User: How can a small protein grip a surface that mixes greasy side chains, strand backbone and acidic loops, when every polar group it buries must give up water? The target is a glycosyltransferase family 2 protein from Bacillota.

Target: MSKVSIIVPIYKVENFLGRCINSIVNQSYKNLEIILVDDGSPDKCGVMIDEYKKSDSRIISLHKKNGGLSDARNYGMKYVTGEYVFFLDSDDYIELDTIEYLVENIKKTMLT

Starting minibinder: MSKEEIEIQKRLFEKYGIKAFAALVNSKKGVKYIGPFLPANELSPEEIDSIFELVDEVIKELQ

Predicted structure:
């Protein structure tokens, strides 16, 4: 089973972050590496990702000085160990079968 | 695959030789892109930035 790394750049989204992270941890595809990148958020986001790390061993909580969305994504890439990487906006969420669907589709694409 | 995913895959192959890509548009929130899904090996920071710009461009073109 391929490992999928999910990078979530985070800045000023304390009201949305919970549903984002919960949608990831509850995925039907279980072989995940969850890389949460706090881009120097001034709100509760930094504390929130450290708390989520305590409840799910697949979570890596990272904290960096604010540098913008591109910088946060590339910071997270340094920690990727998965065969595939998925980027998710922290103010969004995914359906429970999203990663399973994506893995299936990317394998069909590679066979052609 | 959506028409956006097909076009993004085509352009990624043409520019970077990348054969595999998938992304989802969250239709529950209108036309909102929820990120590329890529093979992870050897993506440079410049390539990642360019992929996001390309994804945004394709989504705008096909809206």
């Amino acid at each position: 089973m391929s490992k999928v790394s999910i990078i979530v750049p985070i800045y000023k989204v304390e009201n949305f972050l919970g549903r984002c992270i919960n949608s990831i941890v509850n995925q039907s595809y279980k072989n995940l590496e969850i890389i949460l990148v706090d881009d120097g958020s001034p709100d509760k986001c930094g504390v929130m990702i450290d708390e989520y790390k305590k409840s799910d061993s697949r979570i890596i909580s990272l904290h960096k000085k604010n540098g913008g969305l591109s910088d946060a994504r590339n910071y997270g890439m340094k920690y990727v160990t998965g065969e595939y990487v998925f980027f998710l906006d922290s103010d969004d969420y995914i359906e429970l079968d999203t990663i399973e669907y994506l893995v299936e589709n990317i394998k069909k694409t590679m066979l052609t | 695959m959506s028409k956006e995913e097909i076009e993004i895959q085509k352009r990624l192959f043409e520019k970077y030789g990348i054969k595999a890509f998938a992304a989802l548009v969250n239709s529950k929130k209108g036309v909102k892109y929820i990120g590329p899904f890529l093979p992870a090996n050897e993506l440079s920071p410049e390539e990642i930035d360019s992929i996001f710009e390309l994804v945004d461009e394709v989504i705008k073109e096909l809206q």

Reply: It needs to cover the nonpolar parts while giving polar groups new partners. None of these binders has been made or tested; structures and binding effects alike are predictions.

User: What about valine in place of Ile34, threonine in place of Pro39 and glutamate in place of Asp49?

Reply: Ile34 touches target Ile94, Pro39 touches target Ile106, and Asp49 hydrogen-bonds to target Ser70 and Asn74. This candidate is a poorer predicted binder than the start, which stays. No reliable pose emerges to show why.

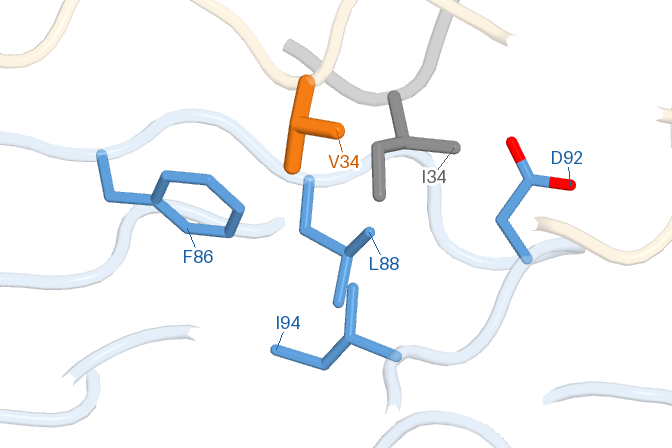
Valine (orange) in place of Ile34 (gray), with target Phe86, Leu88 and Ile94 in blue. Here and below, any dashes link polar atoms that lie close in one sampled model; only those that persist from model to model count as bonds in the text.

User: And methionine in place of Phe21, arginine in place of Tyr33 and leucine in place of Phe37?

Reply: Phe21 grazes target Ile106, Tyr33 has no lasting contact, and Phe37 sits among target Val4, Tyr84, Phe86, Leu102, Val103 and Ile106. The result is a far better predicted binder and becomes the best design so far. Met21, on the first strand, lies against target Leu102, Asn105 and Ile106. Loop residue Arg33 forms salt bridges with target Asp89, Asp91 and Asp92, while Leu37 keeps all its pocket contacts but Val4. Charge pairing and methionine's flexible fit may both help, though neither is isolated.

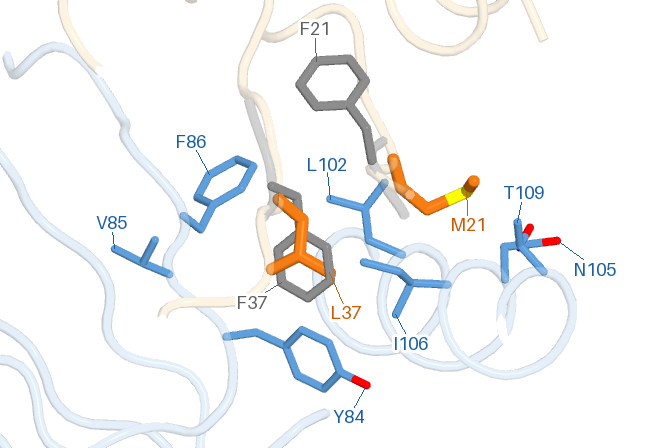
Leucine in place of Phe37 and methionine in place of Phe21, with target Tyr84, Phe86, Leu102 and Ile106.

User: How does leucine in place of Met1 fare?

Reply: Met1, at the binder's tip, only brushes target Tyr101. The substitution gives a much poorer predicted binder. Leucine rests more fully on that ring, so the contacts don't explain the loss.

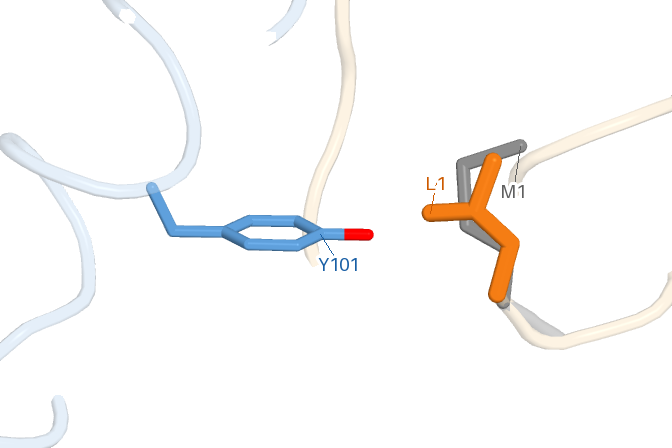
Leucine in place of Met1, with target Tyr101.

User: Glutamate in place of Leu38?

Reply: Leu38, on the second strand, makes a backbone hydrogen bond with target Val85 and leans on target Phe87. This is a far poorer predicted binder, with no dependable pose. Putting a charge against that nonpolar surface is probably costly.

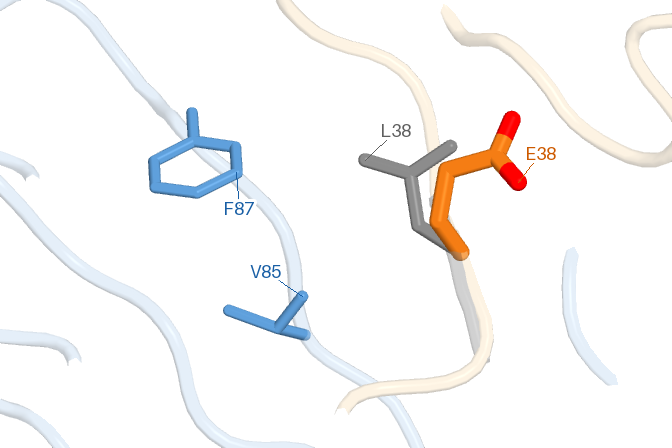
Glutamate in place of Leu38, with target Val85 and Phe87.

User: What of alanine in place of both Leu38 and Pro39, with glutamate in place of Ala40?

Reply: Leu38 has those same contacts, and Pro39 skims target Glu83, Tyr84 and Ile106. Ala40 pairs its backbone with target Glu83 and touches target Tyr84 and Val85. The candidate is a much poorer predicted binder and cannot be placed with confidence. Together, the substitutions may undermine the strand pairing.

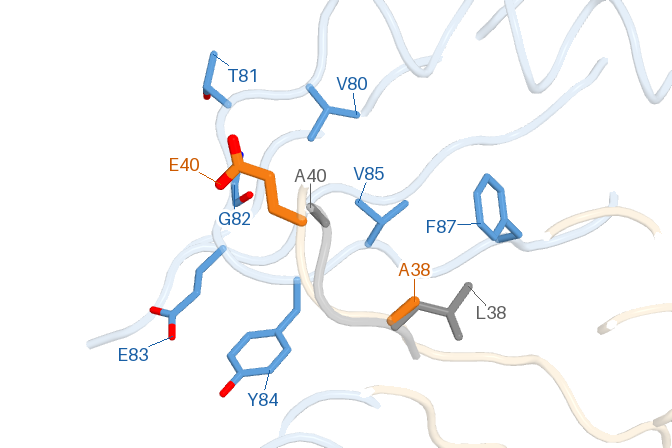
Glutamate in place of Ala40 and alanine in place of Leu38, with target Glu83, Tyr84, Val85 and Phe87.

User: Tryptophan in place of Asn26?

Reply: This loop residue touches target Tyr93, pairs with its backbone and hydrogen-bonds to target Glu95. Tryptophan makes a far poorer predicted binder. Those contacts survive, and binder Lys28 gains one with target Phe16, so the cause is unclear.

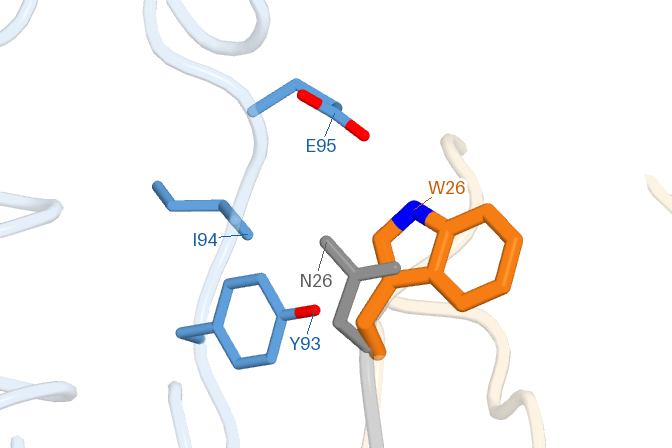
Tryptophan in place of Asn26, with target Tyr93, Ile94 and Glu95.

User: Histidine in place of Asn26?

Reply: Asparagine again starts out holding target Tyr93 and Glu95. This candidate is a better predicted binder and is carried forward. Histidine keeps the hydrogen bonds and adds packing against target Ile94 and Glu95. Its compact polar ring may fit where tryptophan's larger one is awkward.

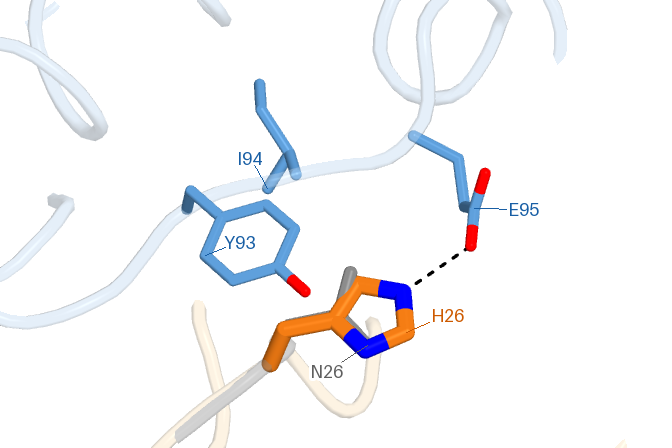
Histidine in place of Asn26, with target Tyr93, Ile94 and Glu95.

User: What does asparagine in place of Pro45 do?

Reply: Pro45, on the second helix, rests against target Asn74. Predicted binding is about the same, and proline stays. Asparagine keeps that contact, although binder Leu43 leaves target Met77, so the ring seems dispensable.

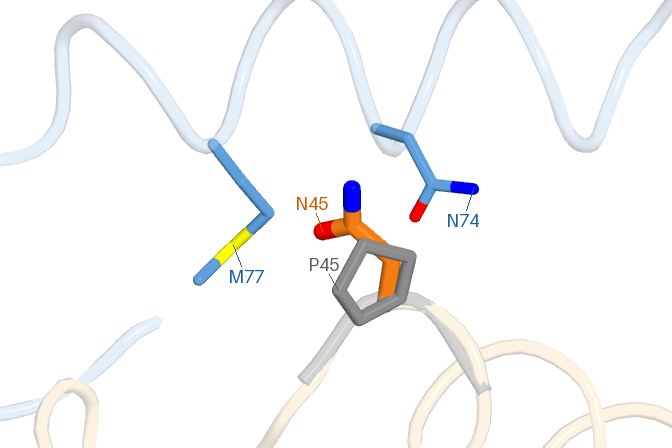
Asparagine in place of Pro45, with target Asn74 and Met77.

User: Valine in place of Leu37?

Reply: From the second strand, Leu37 reaches target Tyr84, Phe86, Leu102, Val103 and Ile106. With valine, the design is a much poorer predicted binder. It misses the last two residues, and binder Arg33 loses its bridge to target Asp91. Valine is probably too short for the pocket.

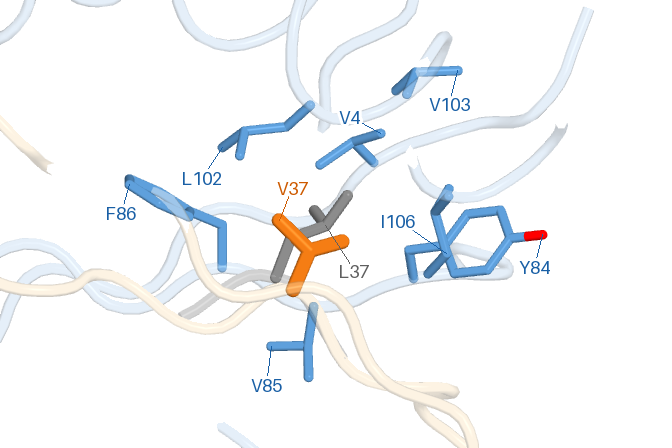
Valine in place of Leu37, with target Tyr84, Phe86, Val103 and Ile106.

User: How about tryptophan in place of Pro36?

Reply: Pro36 lies against target Phe87 and shares a backbone hydrogen bond with it. A far poorer predicted binder results. Tryptophan loses the bond and merely grazes target Val85, Phe86 and Phe87, suggesting that its bulk disturbs the paired strands.

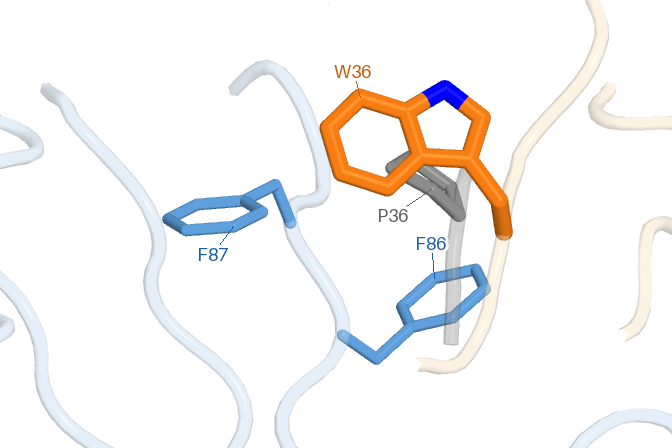
Tryptophan in place of Pro36, with target Phe86 and Phe87.

User: Leucine in place of Arg33, valine in place of Leu37 and isoleucine in place of Leu38?

Reply: Arg33 pairs with the target's aspartates, Leu37 fills the pocket, and Leu38 holds target Val85 and Phe87. Against the best design so far, this is a much poorer predicted binder, lacking a trustworthy pose. The valine is harmful alone, and removing the positive charge may compound that.

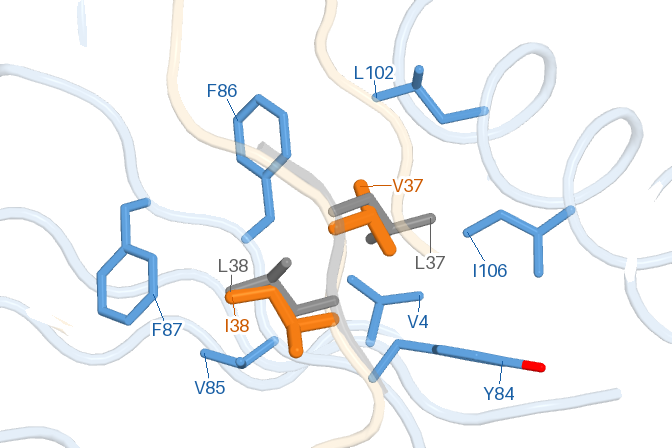
Valine in place of Leu37 and isoleucine in place of Leu38, with target Tyr84, Val85, Phe86 and Phe87.

User: And glutamine in place of Lys28, tyrosine in place of Ala40 and glutamate in place of Asp49?

Reply: Lys28 has no steady partner, Ala40 meets target Glu83, Tyr84 and Val85, and Asp49 bonds to target Ser70 and Asn74. The combination is a far poorer predicted binder. Gln28 gains a hydrogen bond to target Asp91 and Tyr40 reaches target Met77 and Val80, but Glu49 loses aspartate's hydrogen bonds. That loss may outweigh the gains, though the effects cannot be separated.

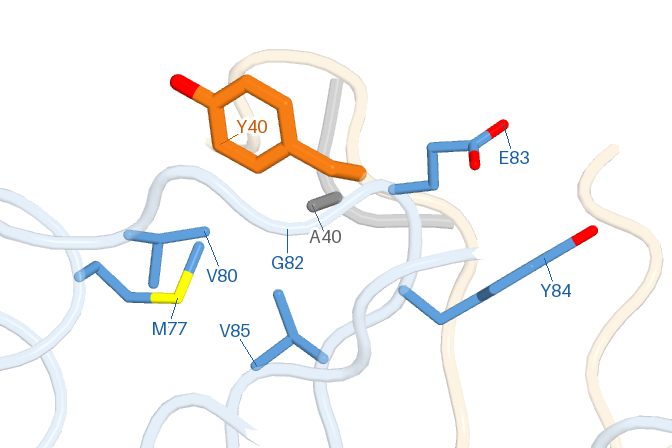
Tyrosine in place of Ala40, with target Met77, Val80, Glu83 and Val85.

User: Isoleucine in place of both Val25 and Leu38, plus lysine in place of Asp49?

Reply: Val25 nestles against target Leu88, Asp92 and Ile94, Leu38 holds target Val85 and Phe87, and Asp49 bonds to target Ser70 and Asn74. This candidate is a much poorer predicted binder. Ile25 trades target Ile94 for Phe86, Ile38 leaves target Phe87, and Lys49 only brushes target Ser70. Lost packing and hydrogen bonds plausibly share the blame.

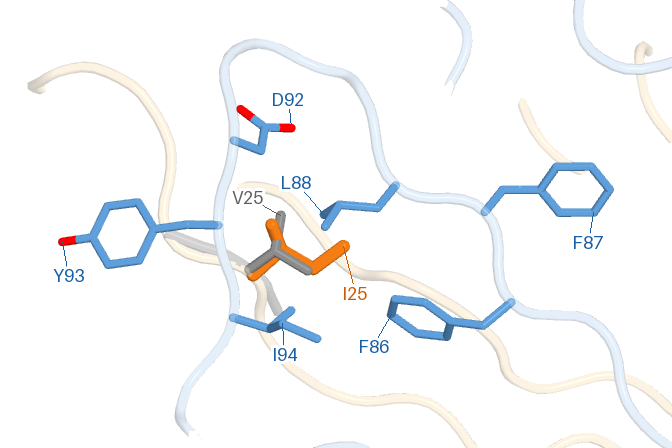
Isoleucine in place of Val25, with target Phe86, Leu88, Asp92 and Ile94.

User: Alanine in place of Ile48?

Reply: Ile48, on the second helix, covers target Met77 and Phe87. Alanine leaves a far poorer predicted binder. It scarcely reaches target Asn74 and Phe87, so a methyl group is probably too small for this patch.

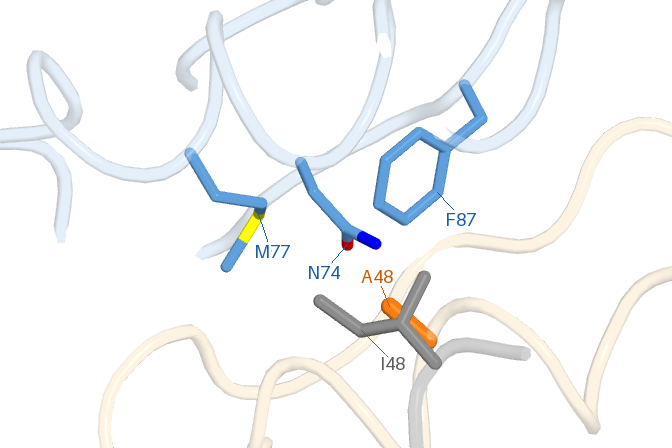
Alanine in place of Ile48, with target Asn74, Met77 and Phe87.

User: What happens with lysine in place of Leu37?

Reply: Leucine occupies the pocket between the target strand carrying Phe86 and the target helix carrying Leu102. The lysine version is a much poorer predicted binder, with no convincing pose. Burying a charge among those nonpolar side chains is the likely problem.

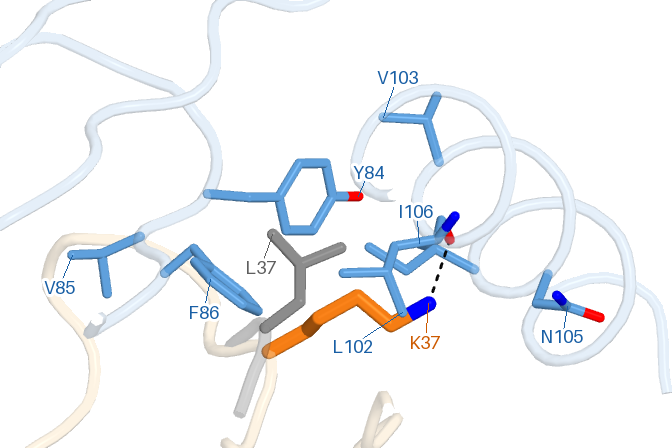
Lysine in place of Leu37, with target Tyr84, Phe86, Leu102 and Ile106.

User: Lysine in place of Ala23?

Reply: Ala23, on the first strand, touches target Leu102. This is a better predicted binder and becomes the best design so far. Lysine has the same partner, so the contacts leave the gain unexplained, though its longer chain may cover that leucine better.

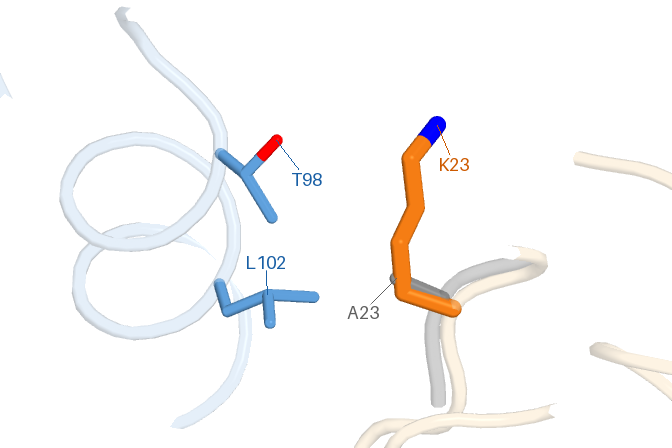
Lysine in place of Ala23, with target Thr98 and Leu102.

User: Arginine in place of Lys23?

Reply: Lys23 lies on target Leu102. Arginine yields a poorer predicted binder, so lysine stays. It adds target Thr98 and Tyr101, but binder Met21 loses target Leu102, and binder Pro36 loses its hold on target Phe87. The broader charged group may shift the binder's seating.

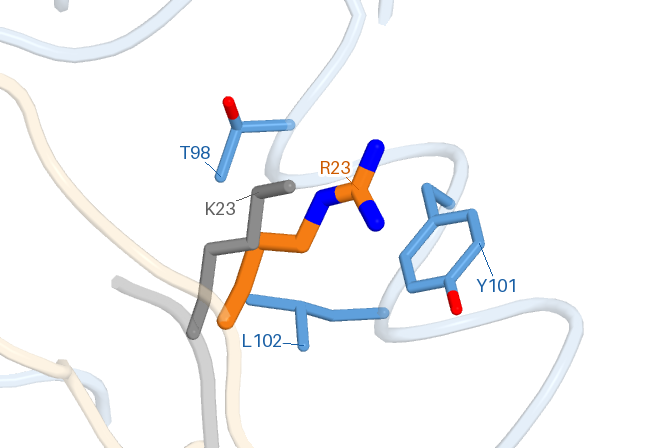
Arginine in place of Lys23, with target Thr98, Tyr101 and Leu102.

User: Tyrosine in place of Leu37?

Reply: Leucine contacts target Tyr84, Phe86, Leu102, Val103 and Ile106. The candidate is a comparable predicted binder, and leucine is retained. Tyrosine gains target Val4 and gives up target Val103, so the pocket apparently accepts an aromatic ring too.

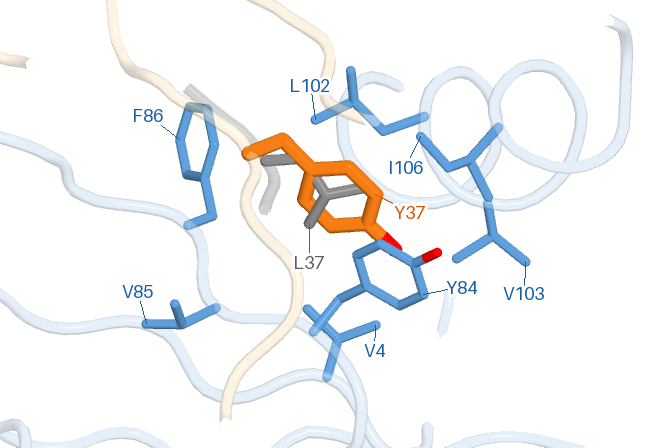
Tyrosine in place of Leu37, with target Val4, Tyr84, Phe86 and Leu102.

User: Aspartate in place of Phe52?

Reply: Phe52, on the second helix, lies against target Arg73 and Phe87. The substitution produces a far poorer predicted binder. Aspartate forms a salt bridge with that arginine but loses the packing, and an ion pair probably cannot repay the lost nonpolar cover.

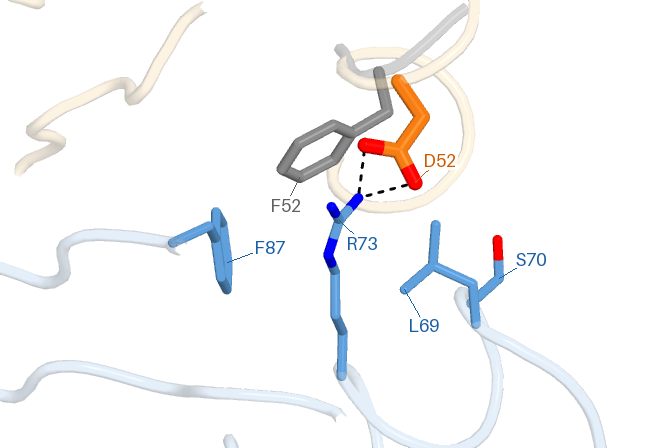
Aspartate in place of Phe52, with target Arg73 and Phe87.

User: Which design is best overall?

Reply: The one carrying Met21, Lys23, His26, Arg33 and Leu37. It is a far better predicted binder than the start, with a confidently modelled interface.

Its sequence: MSKEEIEIQKRLFEKYGIKAMAKLVHSKKGVKRIGPLLPANELSPEEIDSIFELVDEVIKELQ

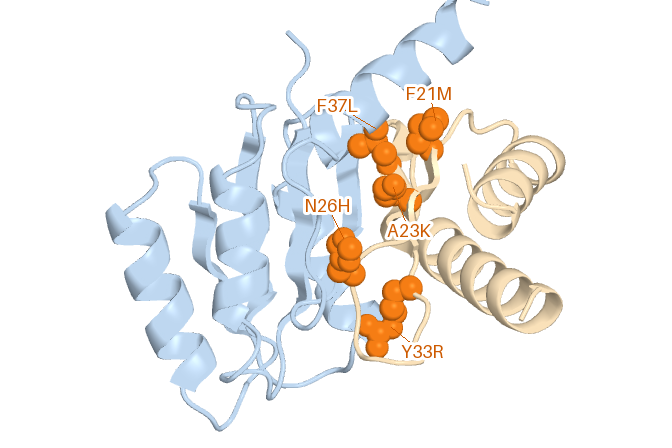
The whole final complex, with the target pale blue, the binder pale orange and side chains that differ from the start as orange spheres.

User: What does this target want from a binder?

Reply: The predictions favor backbone pairing of binder Pro36, Leu38 and Ala40 with target Phe87, Val85 and Glu83, flanked by nonpolar packing. On one side, binder position 37 needs a sizeable uncharged residue such as leucine or tyrosine, with Met21 and Lys23 covering the adjoining target helix. On the other, binder Ile48 and Phe52 supply hydrophobic bulk around target Phe87.

At the polar edges, they favor histidine at binder position 26. Arg33 facing the target's aspartates and Asp49 facing target Ser70 and Asn74 also look useful, though neither is varied alone.

In the binder, the predictions argue against charge at 37, 38 or 52, shorter side chains at 37 or 48, tryptophan at 26 or 36, arginine at 23 and, for unclear reasons, leucine at 1.